The nanobody covered a largely helical surface of a TetR family transcriptional regulator from Actinomycetota, where leucines, alanines and aromatic rings formed a nonpolar patch bordered by charged side chains.

The target sequence was: MPTQARSRERLRRVLDAADELLSHEGPDSFTTTRIAGVAGIPVGSVYHYFPDKSAIVDALALRYWSDFEDLVAAAAESDERDPLPDPVGEVLEALAAGFRARPGFLALWYGGLRSERVRDATRPTRAAIARSIERILEVHWPDADETSRMTAAQMLVLAGDGLLREAFRIDPDGDQRLLDESKLMLSAYMDERLG

The starting nanobody was: DVQLVESGGGVVQPGGSLRLSCVASGYTDSILYIGWYRQAPGKEREKVAHIALGDRLSYADSAKGRFTISRDESKNTVYLQMNSLRPEDTAAYYCRAFILSTFRDYWGQGTLVTVSS

The predicted pose of the binder on its target:
């Protein structure tokens, strides 16, 4: 009976171990053998669930992106309840805080471990994030049409990805000067596009 | 092949309760997450609740305090207990599972919940 529960627990331990290694040692030390050691399970058990480390990376990436979807959705729900005057800044700060809490994500996604299949598999999550941003934009620019807000939300996701990548490449806590310029640039865009 | 079959939808008055069931079949030994999504008419599909590895539960704010996700391992079934239902809960409810061994999402066909005043 608990065979499925036992399997899920071992999968969780593998992903937690992978996150730990990426967070503290980066991608070059990332091996199935080390992951098994940190997880406290035999390496043969890791191979039973994951044919190679790329499969572990892919699973961990999906877990990180699920976290970011939840973060932005929660920000949208909070903003609908209690709108703040700088919605672009609030989205960027929420994502930046999420990146600071997840140094393993930075190593994985921006450090060259990302596979093509995980890029494709995360597309629905990135679309959901854009929809949550559109909900925030609706609160602040209710008279703009939905298509314009959705386009602007998609632009925030696309541009924000590149801007946050560079901010966190420069400084593990996010280069504040670049983060501040990003808020200015994207806020000006939103005012021009939706105002 | 993995299949997800939902049941338990129906028509209920505001304040009522429903329990949705999702029976998973096929090889499901590497589920990353399994849970419930919904799509109201004219709206995008949104997460309601899911169970990730380590029995980590996640709820949309709209579901917290009213809905409970749970799993029965003996029946390979995931439940969504929905209490204090409101008209805005009216939607098609879908079971979703992401299976690592196939690296694919699997969706059920959906079960309709209508909360009518």
């Amino acid at each position: 009976m608990p065979t499925q529960a036992r399997s899920r627990e071992r999968l969780r331990r593998v992903l937690d171990a992978a996150d730990e290694l990426l967070s503290h040692e980066g991608p070059d030390s990332f091996t199935t053998t080390r992951i098994a050691g940190v997880a406290g399970i035999p390496v043969g058990s890791v191979y039973h669930y994951f044919p190679d480390k790329s499969a572990i990376v892919d699973a961990l990436a999906l877990r990180y992106w699920s976290d970011f979807e939840d973060l932005v959705a929660a920000a949208a729900e909070s903003d609908e309840r209690d709108p703040l005057p700088d919605p672009v800044g609030e989205v960027l700060e929420a994502l930046a805080a999420g990146f600071r809490a997840r140094p393993g994500f930075l190593a994985l996604w921006y450090g060259g471990l990302r596979s093509e299949r995980v890029r494709d598999a995360t597309r629905p999550t990135r679309a959901a994030i854009a929809r949550s941003i559109e909900r925030i934009l609706e609160v602040h620019w209710p008279d703009a049409d939905e298509t314009s807000r959705m386009t602007a939300a998609q632009m925030l996701v696309l541009a924000g990805d590149g801007l946050l990548r560079e901010a966190f490449r420069i400084d593990p806590d996010g280069d504040q000067r670049l983060l501040d310029e990003s808020k200015l640039m994207l806020s000006a865009y939103m005012d021009e596009r939706l105002g | 092949d993995v299949q997800l079959v939902e049941s338990g939808g129906g028509v209920v008055q505001p304040g009522g309760s429903l329990r949705l069931s999702c029976v998973a079949s096929g090889y499901t030994d590497s589920i990353l997450y399994i849970g419930w999504y919904r799509q109201a008419p004219g709206k995008e599909r949104e997460k309601v609740a899911h169970i990730a590895l380590g029995d980590r539960l996640s709820y949309a704010d709209s579901a917290k305090g009213r809905f409970t996700i749970s799993r029965d391992e003996s029946k390979n079934t995931v439940y969504l207990q929905m209490n204090s239902l409101r008209p805005e809960d009216t939607a098609a409810y879908y079971c979703r599972a992401f299976i690592l061994s196939t690296f694919r999402d699997y969706w059920g066909q959906g079960t309709l919940v209508t909360v009518s005043s």

Nothing was measured at the bench, so all structures and effects on binding were model predictions. Initially, the binder's CDR3 loop laid Phe98, Leu100 and Phe103 against the region around target Ala59 and Leu62, while Leu53 of CDR2 met the target's N-terminal helix. Each trial altered the working design, meaning the best one found so far.

The first trial changed serine 30 to proline in CDR1, where the serine had only grazed target Leu11. The variant scored above the start and became the working design. Proline rested against target Ser7, Leu11 and Tyr49, and binder Leu100 also reached Leu11, although binder Leu32 and Leu53 lost some packing. The nonpolar ring probably suited this patch better than a hydroxyl, and may have stiffened the loop.

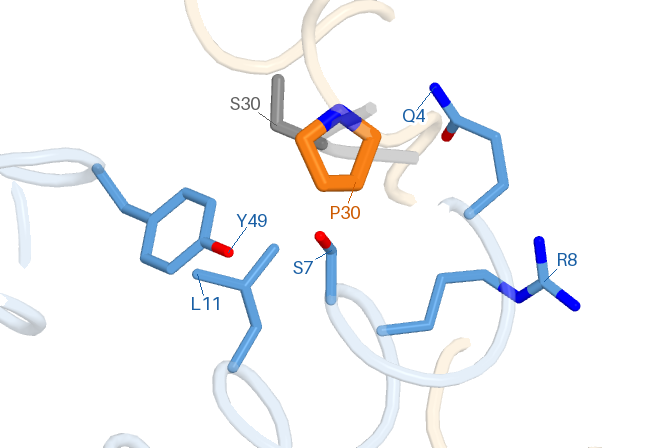
Serine 30 to proline, with the old side chain in gray, the new one in orange, and target residues including Ser7, Leu11 and Tyr49 in blue. Here and below, any dashes link polar atoms that lie close in one sampled model; the text goes by what most predictions agree on, which may be fewer bonds.

The second trial changed phenylalanine 98 to tyrosine, at a CDR3 position lying against target Leu62 and Ala121. This was predicted to diminish binding greatly, and was discarded. No reliable model of the complex emerged. One possible explanation was that the added hydroxyl would be buried without a hydrogen-bond partner.

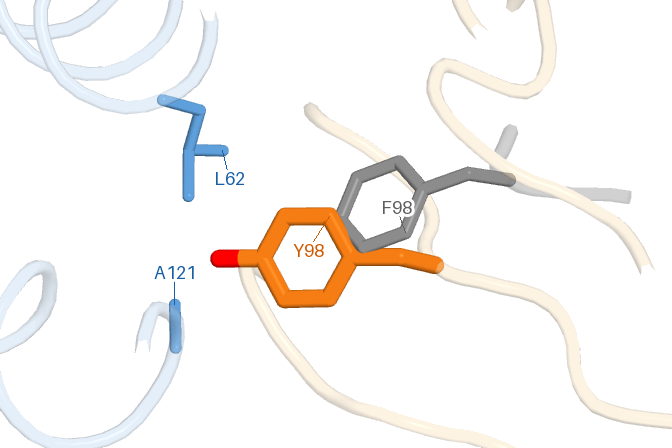
Phenylalanine 98 to tyrosine, beside target Leu62 and Ala121.

Next came phenylalanine 103 to tryptophan, replacing a CDR3 ring that touched target Asp58, Leu62, Arg117, Val118 and Ala121. The variant scored far below the working design and was dropped. Its placement on the target was uncertain, perhaps because this version of the interface could not readily accommodate a larger ring.

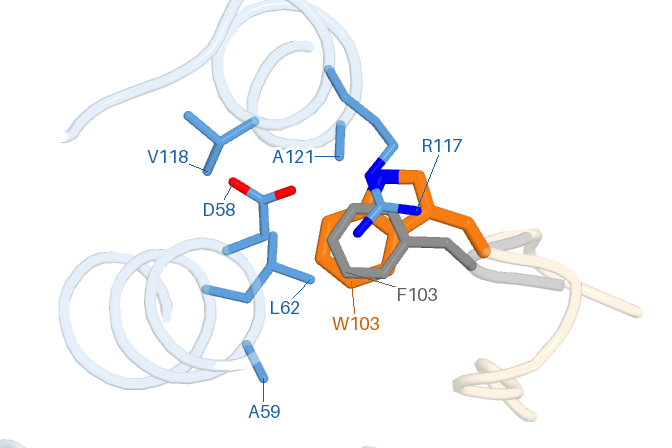
Phenylalanine 103 to tryptophan, among target Asp58, Leu62, Arg117 and Val118.

The fourth trial changed tyrosine 33 to arginine in CDR1, where the tyrosine had no lasting contact with the target. The change was predicted to boost binding and was kept. Arginine only brushed target Leu62, Ser66 and Thr125. A flexible polar chain may have suited this partly polar spot, but such light contacts did not explain the gain.

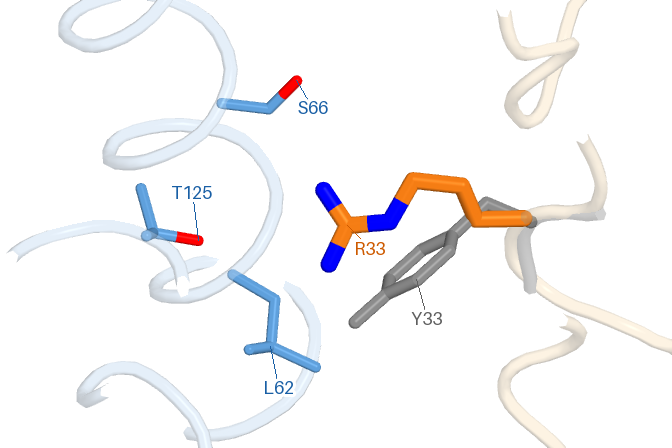
Tyrosine 33 to arginine, near target Leu62, Ser66 and Thr125.

In the fifth trial, tyrosine 27 to tryptophan enlarged a CDR1 residue that lightly touched target Gln4. The result scored below the working design, so tyrosine stayed. Tryptophan made the same faint contact. Elsewhere, binder Lys47 and Lys64 lost salt bridges to target Glu69 and Glu77 as other contacts formed, leaving no clear local cause.

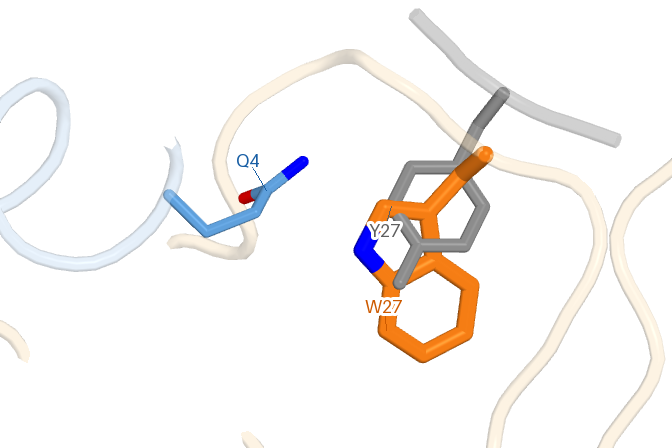
Tyrosine 27 to tryptophan, next to target Gln4.

The sixth trial combined serine 58 to proline in CDR2 with phenylalanine 103 to glutamate. The serine had hydrogen-bonded to target Asp70, and the phenylalanine had occupied the site between target Asp58, Leu62 and Val118. Together they were predicted to diminish binding sharply, and neither was kept. The complex could not be modelled with confidence. Losing the hydroxyl or putting a negative charge beside an aspartate and nonpolar residues could each have been responsible.

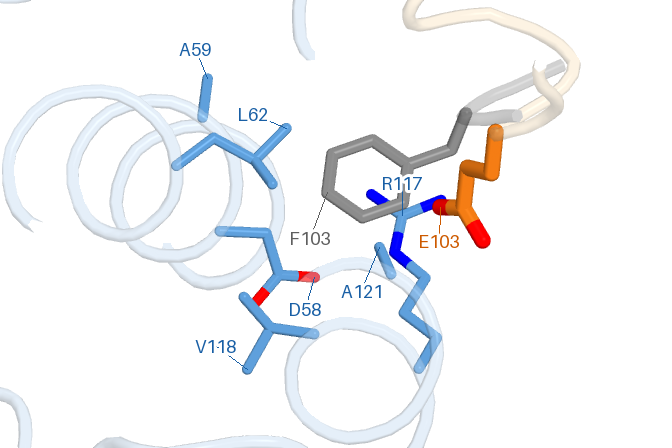
Phenylalanine 103 to glutamate, with the variant superimposed on the earlier design's pose, near target Asp58, Leu62 and Arg117.

The seventh trial changed proline 30 to valine, phenylalanine 98 to leucine and leucine 100 to phenylalanine. On the target, the proline had touched Ser7, Leu11 and Tyr49, the phenylalanine Leu62 and Ala121, and the leucine Leu11, Tyr49 and Phe50. This set scored far below the working design and was rejected. It gave no dependable binding geometry. All the replacements were nonpolar, which suggested that shape mattered as well as hydrophobicity, though no single change could be blamed.

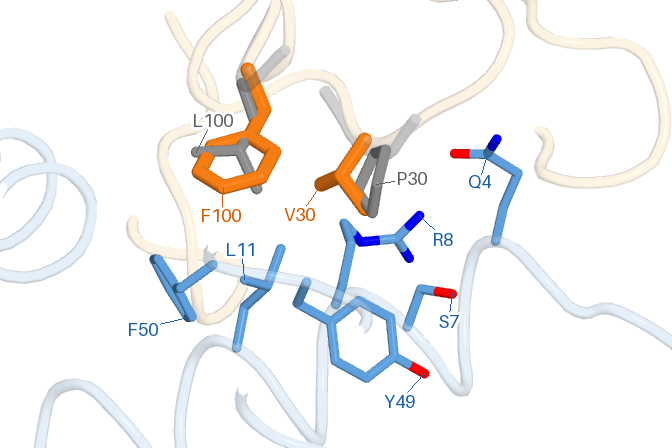
Proline 30 to valine and leucine 100 to phenylalanine, with target Ser7, Leu11, Tyr49 and Phe50.

The eighth trial joined glycine 54 to tyrosine and arginine 56 to asparagine, both in CDR2, with leucine 100 to isoleucine. The glycine had skimmed target Arg12, the arginine had lain along target Arg63 and paired with Asp67, and the leucine had met target Leu11, Tyr49 and Phe50. The combination was predicted to diminish binding severely, and the working design stood. With no trustworthy placement, the cause remained open. Removing the salt-bridging charge and crowding the glycine position were both plausible.

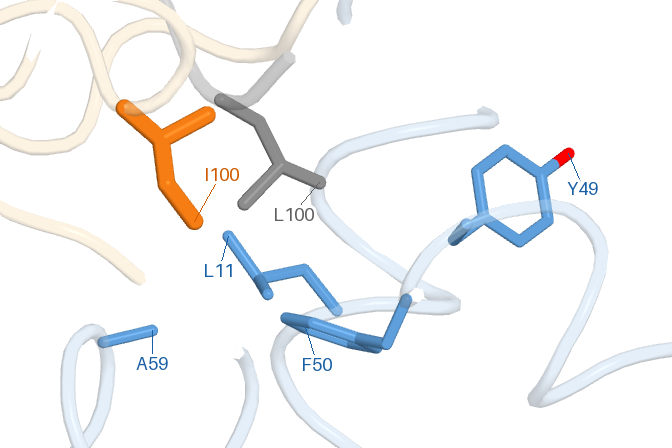
Leucine 100 to isoleucine, with target Leu11, Tyr49, Phe50 and Ala59.

The ninth trial repeated phenylalanine 103 to tryptophan, now with binder Arg33 present. The phenylalanine still touched target Asp58, Leu62, Arg117, Val118 and Ala121. The variant scored below the working design and was set aside. This time tryptophan could be placed: it reached target Ala59 and hydrogen-bonded to the Arg117 backbone, but no longer packed against Val118. Framework salt bridges also shifted, and the new bond apparently did not repay these rearrangements.

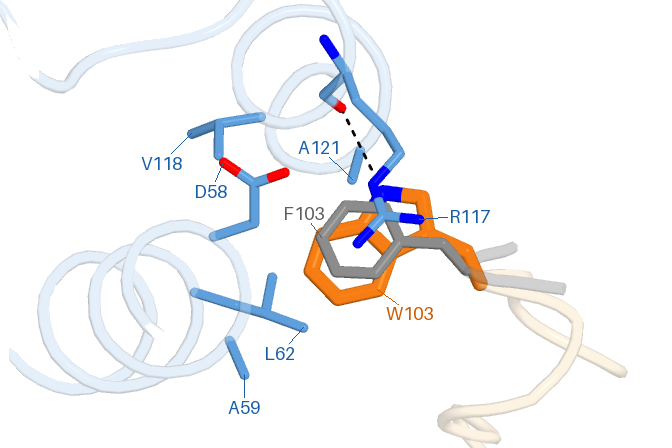
Phenylalanine 103 to tryptophan, with target Ala59, Leu62, Arg117 and Val118.

The tenth trial changed tyrosine 59 to proline, at a CDR2 position with no persistent target contact. Predicted to diminish binding, it was not retained. Proline likewise stayed off the target, but other contacts were reshuffled, and binder Lys47 lost its pairing with target Glu69. The effect was probably indirect, since proline restricts the backbone and lacks an amide hydrogen.

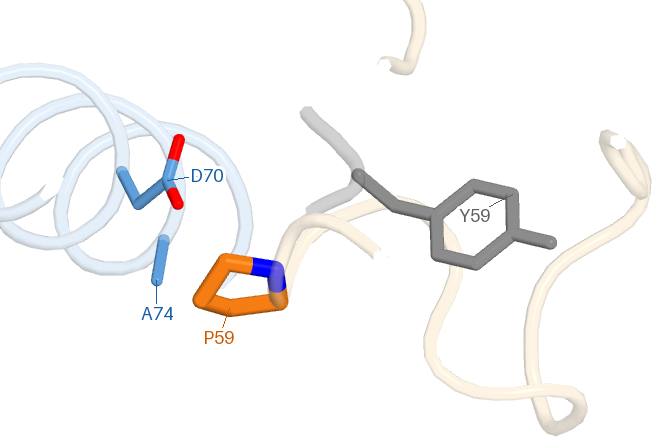
Tyrosine 59 to proline, with the old binder superimposed on the new pose, and target Asp70 and Ala74.

The eleventh trial changed tyrosine 27 to tryptophan, leucine 32 to phenylalanine and leucine 53 to valine. In CDR1, Tyr27 had grazed target Gln4, and Leu32 had only just reached target Leu11, Ala59 and Leu62. In CDR2, Leu53 had rested on target Arg8, Leu11 and Arg12. The variant scored above the working design and replaced it.

Binder Phe32 now packed against target Leu15, Ala59 and Leu62, while the valine kept the leucine's partners and the tryptophan remained peripheral. The backbones of binder Asp29 and Ile31 gained hydrogen bonds to target Gln4, and binder Asp61 moved away from the like charges of target Glu77 and Glu80. Better filling of the nonpolar patch by the new ring was a reasonable explanation, but its contribution was not isolated.

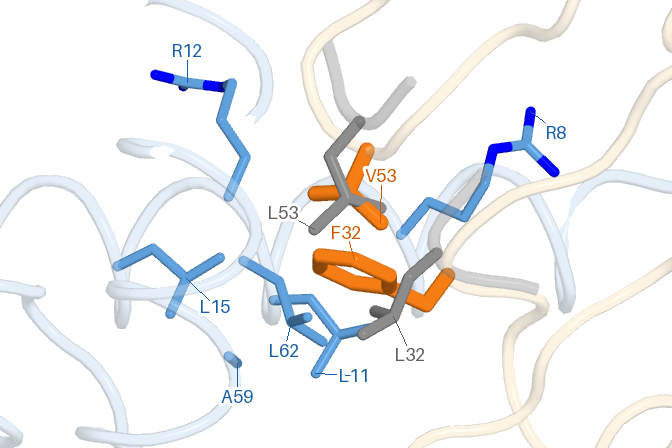
Leucine 53 to valine and leucine 32 to phenylalanine, with target Arg8, Leu11, Arg12, Leu15, Ala59 and Leu62.

The twelfth trial paired leucine 100 to isoleucine with phenylalanine 103 to tryptophan. By then the leucine lay against target Phe50 and Ala59, and the phenylalanine against target Arg117 and Ala121. The pair was predicted to boost binding, and both were carried forward. Isoleucine kept the same partners, tryptophan engaged target Asp58, Leu62, Arg117 and Val118, and binder Ser101 met target Tyr49. Tryptophan alone had twice scored lower, so its value probably depended on context. Either the isoleucine or the previous trial's changes may have made room for it.

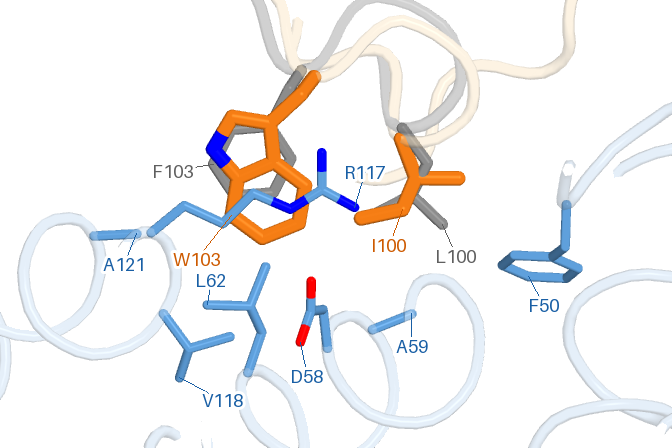
Phenylalanine 103 to tryptophan and leucine 100 to isoleucine, with target Phe50, Asp58, Ala59, Leu62 and Arg117.

The thirteenth trial changed aspartate 29 to isoleucine, glycine 54 to leucine and tryptophan 103 to leucine. The aspartate's backbone had bonded to target Gln4, the glycine had brushed target Arg12, and the tryptophan had spanned target Asp58, Leu62, Arg117 and Val118. The variant scored far below the working design and was abandoned. No convincing complex was obtained. Leucine may have underfilled the aromatic site, though the other changes could also have done harm.

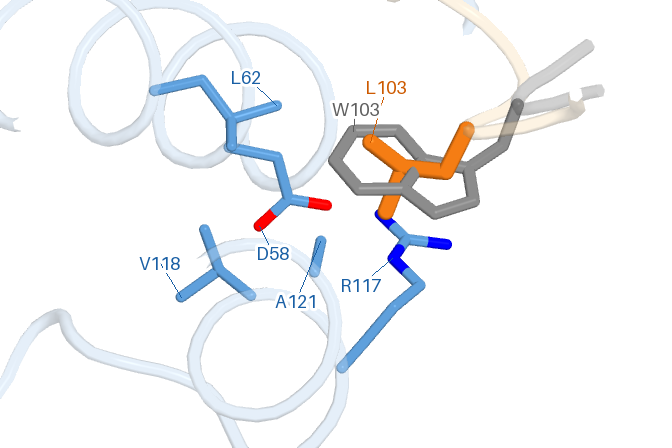
Tryptophan 103 to leucine, among target Asp58, Leu62, Arg117 and Val118.

The fourteenth trial altered each loop, with isoleucine 31 to methionine, histidine 50 to valine and phenylalanine 98 to histidine. The isoleucine had held target Gln4 through packing and a backbone hydrogen bond, the histidine had lightly touched target Ser66, and the phenylalanine had leaned on target Leu62. These changes were predicted to diminish binding greatly, and none was kept. The binder's position was unresolved. As with tyrosine earlier, a more polar ring beside target Leu62 may have been costly, but the effects could not be separated.

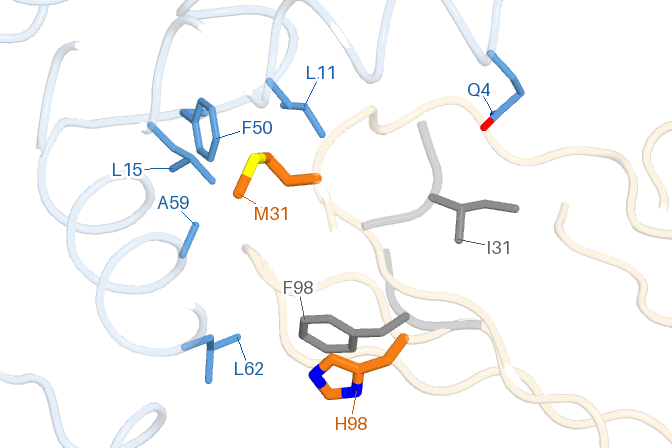
Isoleucine 31 to methionine and phenylalanine 98 to histidine, with the variant superimposed on the earlier design's pose, near target Gln4 and Leu62.

The fifteenth trial changed phenylalanine 32 to methionine and, in CDR3, serine 101 to threonine. The ring had contacted target Leu15, Ala59 and Leu62, and the serine target Tyr49. The pair scored below the working design and was not adopted. Threonine preserved its contact, whereas methionine lost target Leu62. Binder Arg33 gained a hydrogen bond to that leucine's backbone and binder Ile100 reached target Leu11, but these may not have compensated for losing a broad, rigid ring.

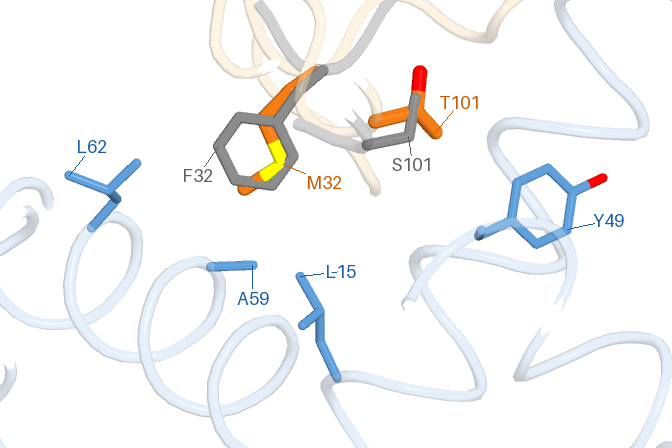
Phenylalanine 32 to methionine and serine 101 to threonine, with target Leu15, Tyr49, Ala59 and Leu62.

The best design was therefore that of the twelfth trial, carrying Trp27, Pro30, Phe32, Arg33, Val53, Ile100 and Trp103. It scored far above the start, and its interface was predicted with confidence.

Its sequence was: DVQLVESGGGVVQPGGSLRLSCVASGWTDPIFRIGWYRQAPGKEREKVAHIAVGDRLSYADSAKGRFTISRDESKNTVYLQMNSLRPEDTAAYYCRAFIISTWRDYWGQGTLVTVSS

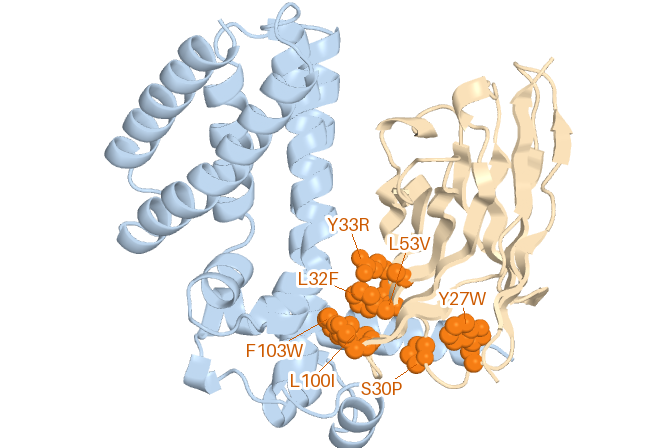
The final complex, with the target in pale blue, the binder in pale orange, and side chains that differ from the start as orange spheres.

Against this target, the predictions favored a closely fitted nonpolar core. Compact binder residues, Pro30 and Val53, covered the helix around target Leu11, and binder Ile100 met target Phe50 and Ala59. Aromatic rings at binder positions 32, 98 and 103 surrounded target Leu62, with tryptophan at 103 favored only in the company of other changes. Arginine was preferred to tyrosine at binder position 33. Around the core, the CDR1 backbone bonded to target Gln4, and binder Lys47, Arg56, Asp61 and Glu73 formed salt bridges with target Glu69, Asp67, Arg135 and Arg8, respectively.

The predictions disfavored tyrosine at binder position 98 and proline at 59. On the weaker evidence of combined changes, they also argued against histidine or leucine at 98, a charged or smaller side chain at 103, methionine at 32, and bulk in place of binder Gly54.